Side-chain substitutions in a minibinder directed at 2-amino-4-hydroxy-6-hydroxymethyldihydropteridine diphosphokinase

The target, an enzyme from Gammaproteobacteria, was represented by this sequence: MALLTLGLGSNLEPGHHIALALDALQACFGELVLSEVFESEAVGFQGGNFLNMVVAADTHLPLDDISQLIKALEARCGRQRDQQRFSSRTLDVDILTYGDLQGEHHGILLPRPEITVNAYVLWPMSQVCPDRIDPQSGHTYRALWAAYDRSKQQLWPVDFRWCGRQLLLSKTHEDPPQPE

The starting design was a 64-residue minibinder: QDFQEELFERIRRIFIELFKELSRSSGGNSRVREAILLLFELFFRFEDAKEEYQRRRRRRRRRR

Computed backbone of the complex, before any changes:
């Protein structure tokens, strides 16, 4: 049994593709721990804003099987968008961590280096695994997010519903985005 | 309220239970691994059918 964490991203019909990904991941892995969904502006890409999130699940599946399932999920989203064959980034699913594995395994570098670099990964990771320690830095993901320079990236949580559940932690209009 | 929506949810729960059972058995067994991948392909065919049904319902509602 290993704790799997995955990063999800989409900038083409992102609400639809994120929901489709969550449906598939719940079917494959059962109970999911979910972050908020975060929106950011697409820099250097055509299309709308990105939506990103992180999910976690316990799994008995070997890493290689998970990699093949993820590739099938990404290919399915590209296949359903046949006119988008050469720009098949309708859904990105990245393996962020798999248990405590470090280094390259089956062509996958773990923990994924982008976790500590990109706000759209680090913020949701800090919600799902706040007390988990990043082995390279020795700091928790909560601490890494608290120290992250937010002035360089515009990123905000959004209202997102999945399976009748509201993922935005704030349920009232009086709760502003996390100040800091 | 919609019989088809209830049926989709029941089928989805069946997929979850099948994946759970197969994943407990997956440790190095190539036949179990192949069964998991096939089940994943079947799940996508189910999701296609669900999406097609929902798309057709939205079109009918827009025509009113």
């Amino acid at each position: 049994m290993a704790l799997l964490t995955l990063g999800l991203g989409s900038n083409l019909e992102p609400g639809h593709h994120i929901a489709l990904a969550l449906d598939a991941l719940q079917a494959c892995f059962g109970e999911l721990v979910l972050s908020e969904v975060f929106e950011s502006e697409a820099v250097g890409f055509q299309g709308g804003n990105f939506l990103n999130m992180v999910v976690a699940a316990d799994t008995h599946l070997p890493l290689d099987d998970i990699s093949q399932l993820i590739k099938a999920l990404e290919a399915r989203c590209g296949r359903q968008r046949d006119q988008q064959r050469f720009s098949s980034r309708t859904l990105d699913v990245d393996i962020l961590t798999y248990g405590d594995l470090q280094g390259e395994h089956h062509g996958i570098l773990l923990p994924r280096p982008e976790i500590t670099v990109n706000a759209y990964v680090l913020w949701p990771m800090s919600q799902v695994c706040p007390d988990r320690i990043d082995p390279q830095s020795g700091h928790t993901y909560r601490a890494l997010w608290a120290a992250y320079d937010r002035s360089k990236q515009q990123l905000w949580p959004v209202d997102f519903r999945w399976c009748g559940r509201q993922l935005l932690l704030s349920k009232t209009h009086e709760d502003p985005p996390q100040p800091e | 309220q919609d019989f088809q929506e209830e049926l989709f949810e029941r089928i989805r729960r069946i997929f979850i239970e099948l994946f759970k059972e197969l994943s407990r058995s997956s440790g190095g067994n190539s036949r179990v691994r192949e069964a998991i991948l096939l089940l994943f392909e079947l799940f996508f065919r189910f999701e296609d059918a669900k999406e097609e049904y929902q798309r057709r319902r939205r079109r009918r509602r827009r025509r009113r």

The site lay on two helical stretches of the target, one bearing D23 to C28 and the other D64 to R76, together with the loop residue L61. Target A24, A27, C28, L69, A72 and L73 formed a nonpolar patch, bordered by the charged D23, D65 and R76. From the binder's first helix, R12, I16 and F19 met the first stretch and S23 rested on the loop. Its second helix contributed R33, I36, L37, F40, F43, F44, E47 and D48.

All structures and outcomes were computed rather than measured, each effect reflecting a comparison of scores for predicted interfaces. Every candidate carried one substitution in the binder and was judged against the current lead, the best design up to that point.

1. F43Y, in the second helix, left the score essentially unchanged, and the starting design remained the current lead. The phenylalanine had packed against target D23, A24 and A27, whereas tyrosine kept only the two alanines. In this background, adding a hydroxyl and giving up the aspartate contact seemed to matter little.

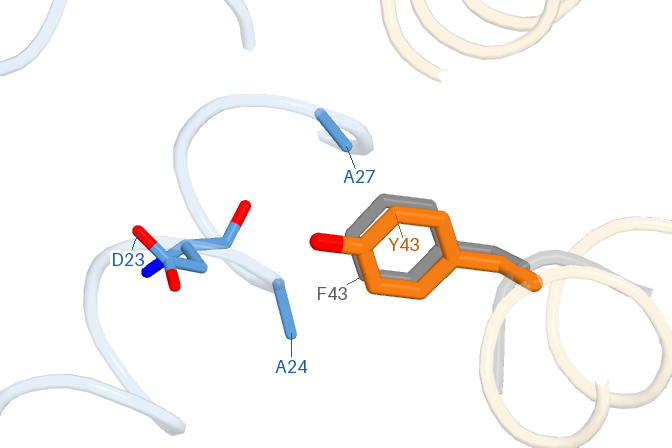
Binder substitution F43Y beside target D23, A24 and A27, with the old side chain in gray, the new one in orange and the target residues in blue. Throughout, dashed lines are the polar contacts of just the one model drawn; the discussion ignores those that don't recur across predictions.

2. The F44L candidate was superior by the score and became the current lead. In the second helix, F44 had touched target A24, L73 and R76, with a backbone hydrogen bond to R76; leucine lay against A72, L73 and R76. Elsewhere, binder R12 gained a hydrogen bond to the backbone of target D23, and binder D48 lost one to target Q80. A smaller aliphatic side chain may have fitted this helical surface more easily than a rigid ring.

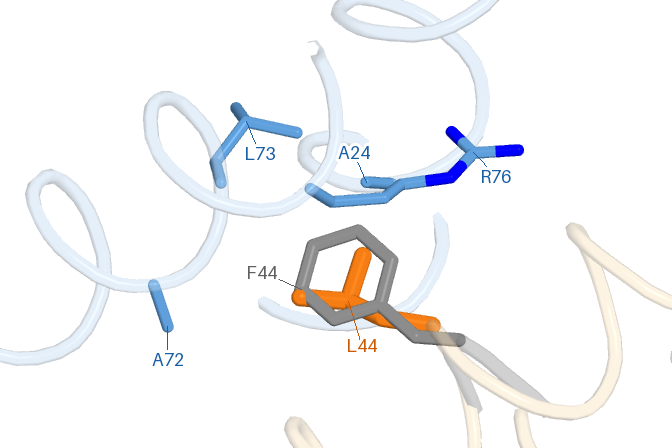
F44L, shown with target A24, A72, L73 and R76.

3. F19L, in the first helix, was predicted to destabilize the complex and was set aside. The ring had covered target A27 and C28, but leucine reached only A27. Binder R12 also lost its hydrogen bonds to target Q26 and the D23 backbone, and binder F43 lost contact with D23. The reach of phenylalanine probably helped to seat this side of the binder.

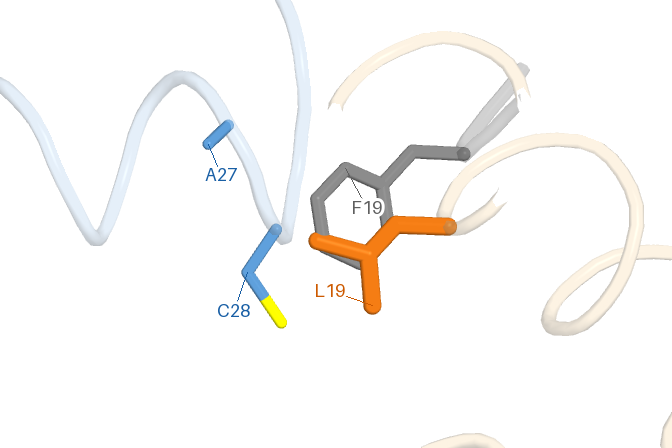
F19L next to target A27 and C28.

4. With F43W, the score stayed about level, so the current lead was retained. Like tyrosine, tryptophan kept the contacts with target A24 and A27 and gave up D23, and binder R12 lost its hydrogen bonds to target D23 and Q26. The position appeared to accept a larger aromatic ring without benefiting from it.

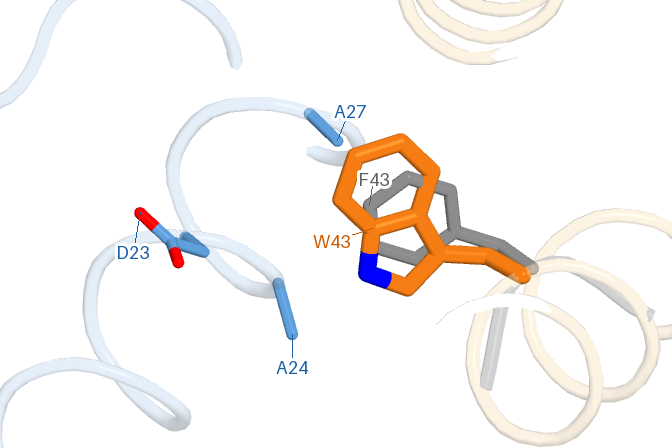
F43W alongside target D23, A24 and A27.

5. F40L was predicted to stabilize the complex and was carried forward. In the current lead, this second-helix phenylalanine had spanned target A24, C28, L69, A72 and L73, while leucine touched only L69 and L73. Binder R33 gained a salt bridge to target D64, although hydrogen bonds from binder R12 to the target D23 backbone and from binder E51 to target H16 disappeared. One reading is that less bulk at the centre allowed the helix to settle more favorably, despite the narrower footprint.

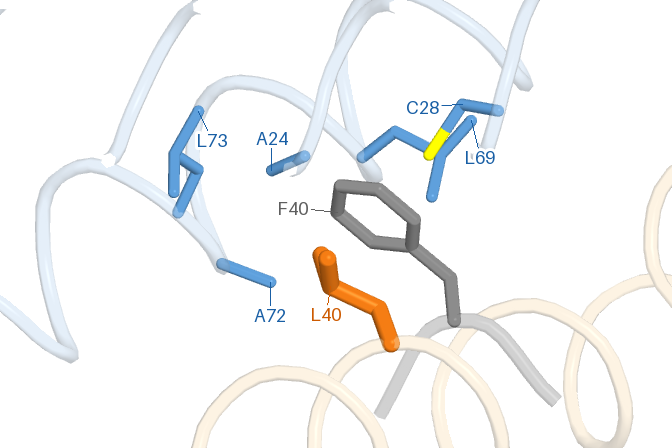
F40L among target A24, C28, L69, A72 and L73.

6. R12I, in the first helix, proved far inferior by the score and was discarded. Arginine had donated a hydrogen bond to target Q26, which isoleucine cannot do. The candidate could not be placed reliably on the target, so its contacts were unknown. Since F43W had lost the same bond at no evident cost, the length or positive charge of arginine near target D23 may also have mattered.

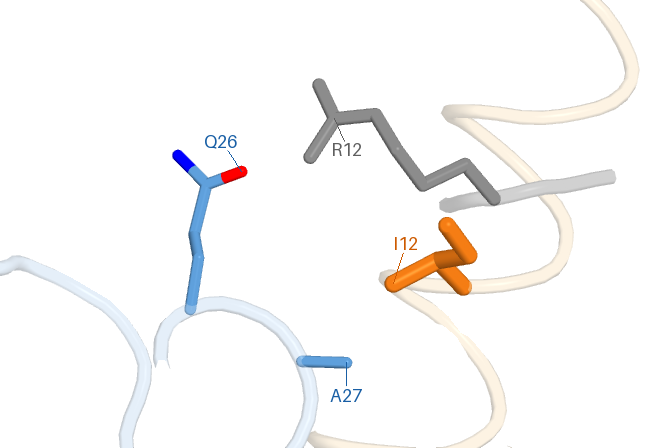
R12I superimposed on the earlier design's pose, with target Q26 and A27.

7. A large predicted destabilization followed E47R, and the substitution was not kept. This second-helix glutamate had rested on target L20, close to the like charge of target D23. Arginine might have been expected to turn that repulsion into attraction, yet no trustworthy arrangement of the complex emerged, leaving no new contacts to explain the result.

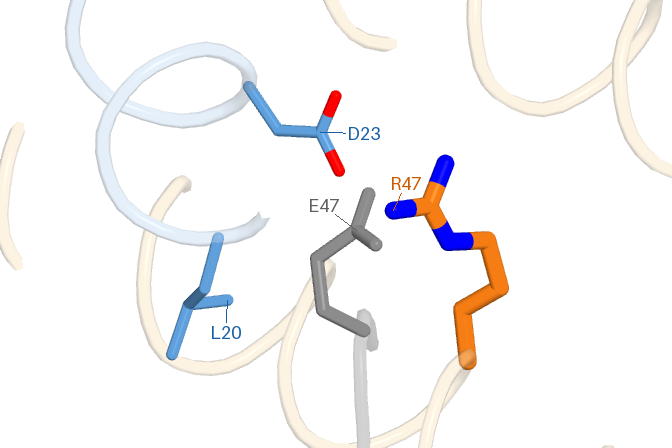
E47R overlaid on the earlier design's pose, near target L20 and D23.

8. E47M, at the same position, was superior by the score and gave the new current lead. Methionine packed against target D23, in place of the glutamate's contact with target L20. A neutral, flexible side chain plausibly relieved the repulsion while still covering the surface. Given the arginine result, however, removing the negative charge was not sufficient in itself.

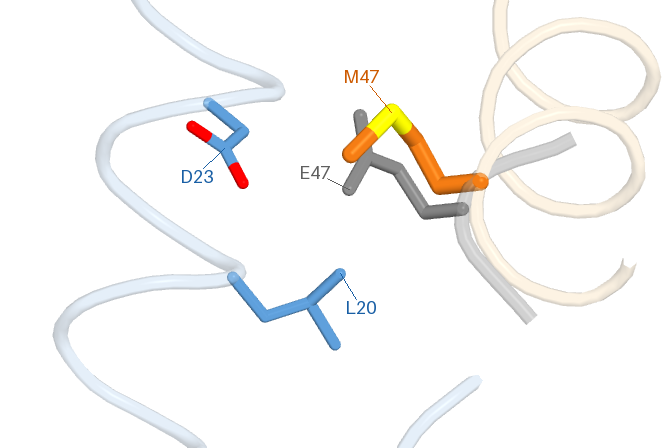
E47M with target L20 and D23.

9. I16W was predicted to destabilize the complex severely and was dropped. Isoleucine in the first helix had sat against target A27, whereas the tryptophan candidate had no dependable binding pose. Packing on an alanine brings a side chain close to the target backbone, so there was perhaps too little room for an indole.

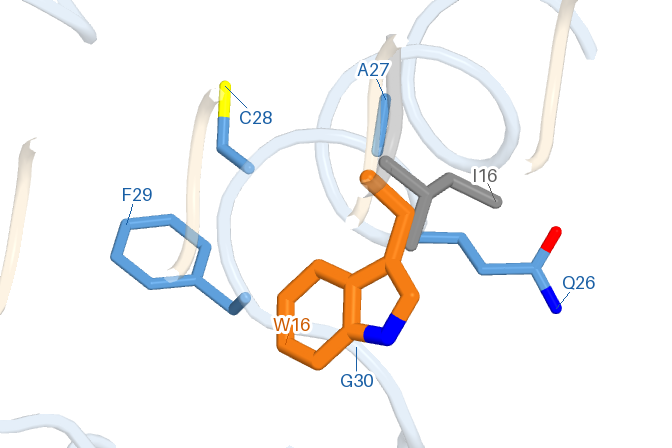
I16W in the vicinity of target Q26, A27, C28, F29 and G30.

10. F43Y, now made in a design carrying F40L/F44L/E47M, was inferior by the score, and F43 stayed. As before, tyrosine retained target A24 and A27 and lost D23, so these contacts did not explain why a formerly neutral substitution had become costly. The intervening changes may have left less freedom to accommodate the hydroxyl.

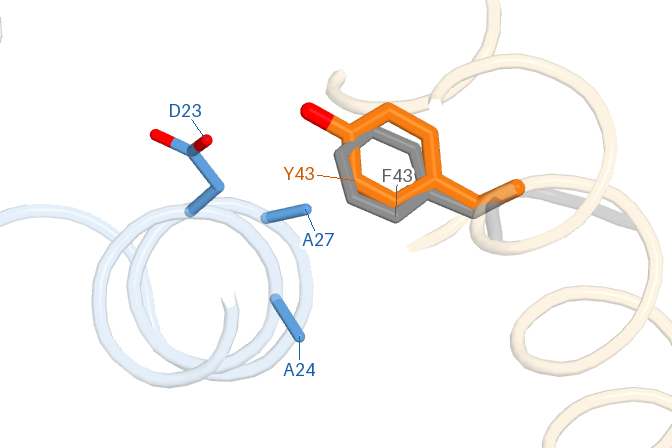
F43Y in the later background, beside target D23, A24 and A27.

11. The I16L candidate was inferior by the score and did not replace the current lead. Both isomers touched target A27, but with leucine the hydrogen bond from binder R12 to target Q26 was absent. Together with the tryptophan result, this suggested that the compact, beta-branched shape of isoleucine suited the position.

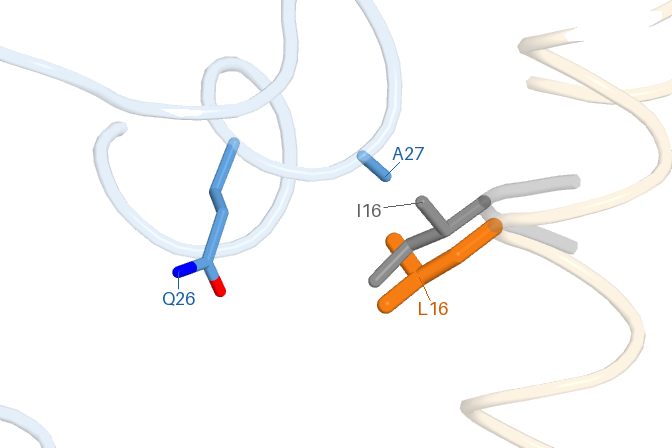
I16L next to target Q26 and A27.

12. I36L, in the second helix, was predicted to stabilize the complex and was adopted. Isoleucine had packed against target L69, whereas leucine only grazed L61, D65 and L69. The contacts offered no clear explanation, although the greater helix propensity of leucine could have contributed.

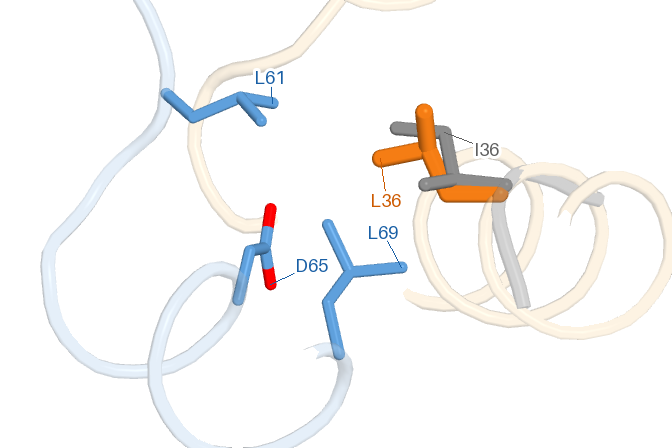
I36L, shown with target L61, D65 and L69.

13. By the score, R33Y was far inferior, and the second-helix arginine was retained. It had formed salt bridges with target D64 and D65 and packed against D65. Tyrosine touched target D65 and Q68 but could form neither bridge, and binder L37 lost its contact with Q68. The loss of charge pairing at this acidic edge was the likeliest cause.

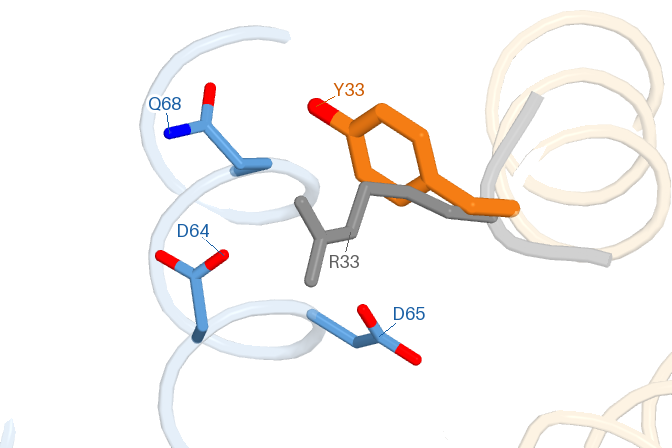
R33Y alongside target D64, D65 and Q68.

14. L40E was predicted to destabilize the complex greatly and was rejected. Leucine had lain against target L69 and L73; with glutamate, the binder's placement was too uncertain to assign contacts. Burying a carboxylate in this nonpolar patch would presumably carry a heavy desolvation cost.

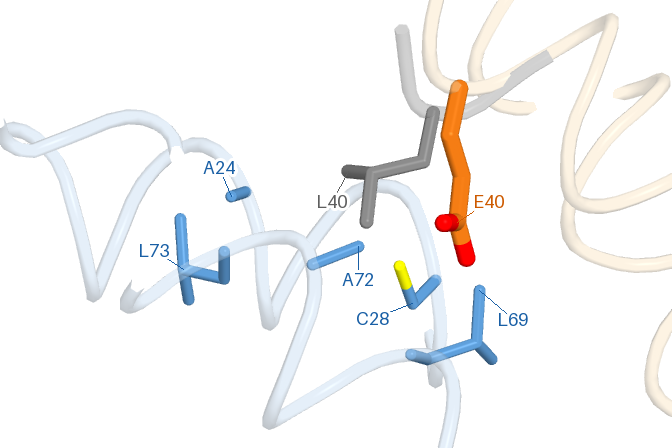
L40E laid onto the earlier design's pose, among target A24, C28, L69, A72 and L73.

15. L40I was inferior by the score, which left the current lead in place. Isoleucine kept the contact with target L69 but exchanged L73 for C28. As leucine had also outperformed phenylalanine, which did reach L73, the position seemed to depend on overall shape as well as nonpolar character.

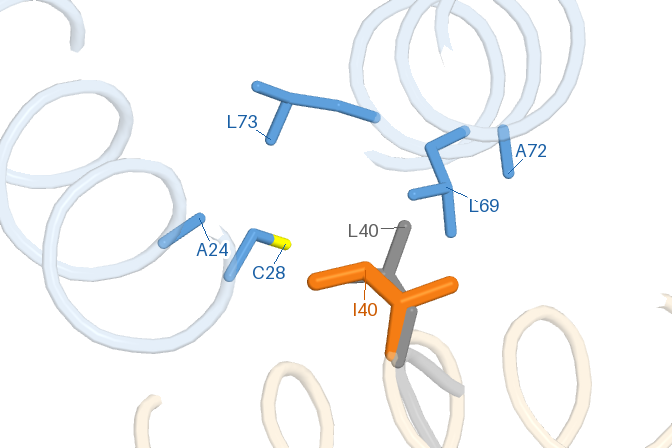
L40I with target A24, C28, L69, A72 and L73.

The best design combined I36L/F40L/F44L/E47M. It was far superior to the starting design by the score, and its interface was predicted with confidence.

Its sequence was: QDFQEELFERIRRIFIELFKELSRSSGGNSRVREALLLLLELFLRFMDAKEEYQRRRRRRRRRR

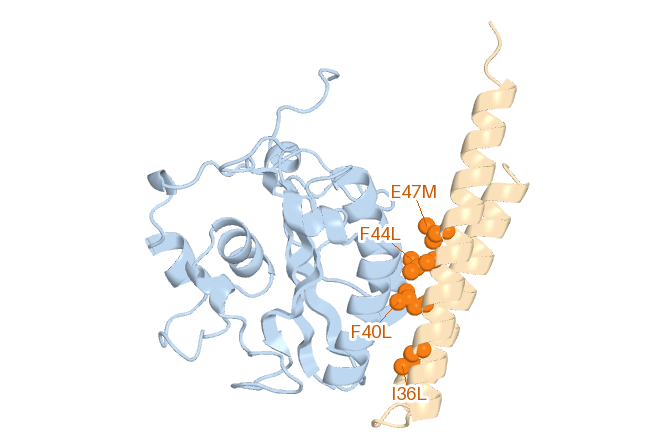
The whole final complex, with the target in pale blue, the binder in pale orange and the side chains of I36L/F40L/F44L/E47M as orange spheres.

Overall, the predictions favored a second helix with medium-sized aliphatic side chains over target L69 and L73: leucine in preference to phenylalanine at binder positions 40 and 44, and to isoleucine at 36 and 40. Beside target D23, they preferred neutral methionine at binder position 47 to glutamate or arginine. Around target A27, they favored binder I16, F19 and F43, the last of which other aromatics at best matched. At the edges, they favored binder R12 facing target Q26 and binder R33 paired with target D64 and D65. Binder S23, L37 and D48, the last in a salt bridge with target R76, also remained in contact but were never varied. The changes most to be avoided in the binder were replacing R12 or R33 with the uncharged residues tried, or introducing tryptophan at 16, glutamate at 40 or arginine at 47.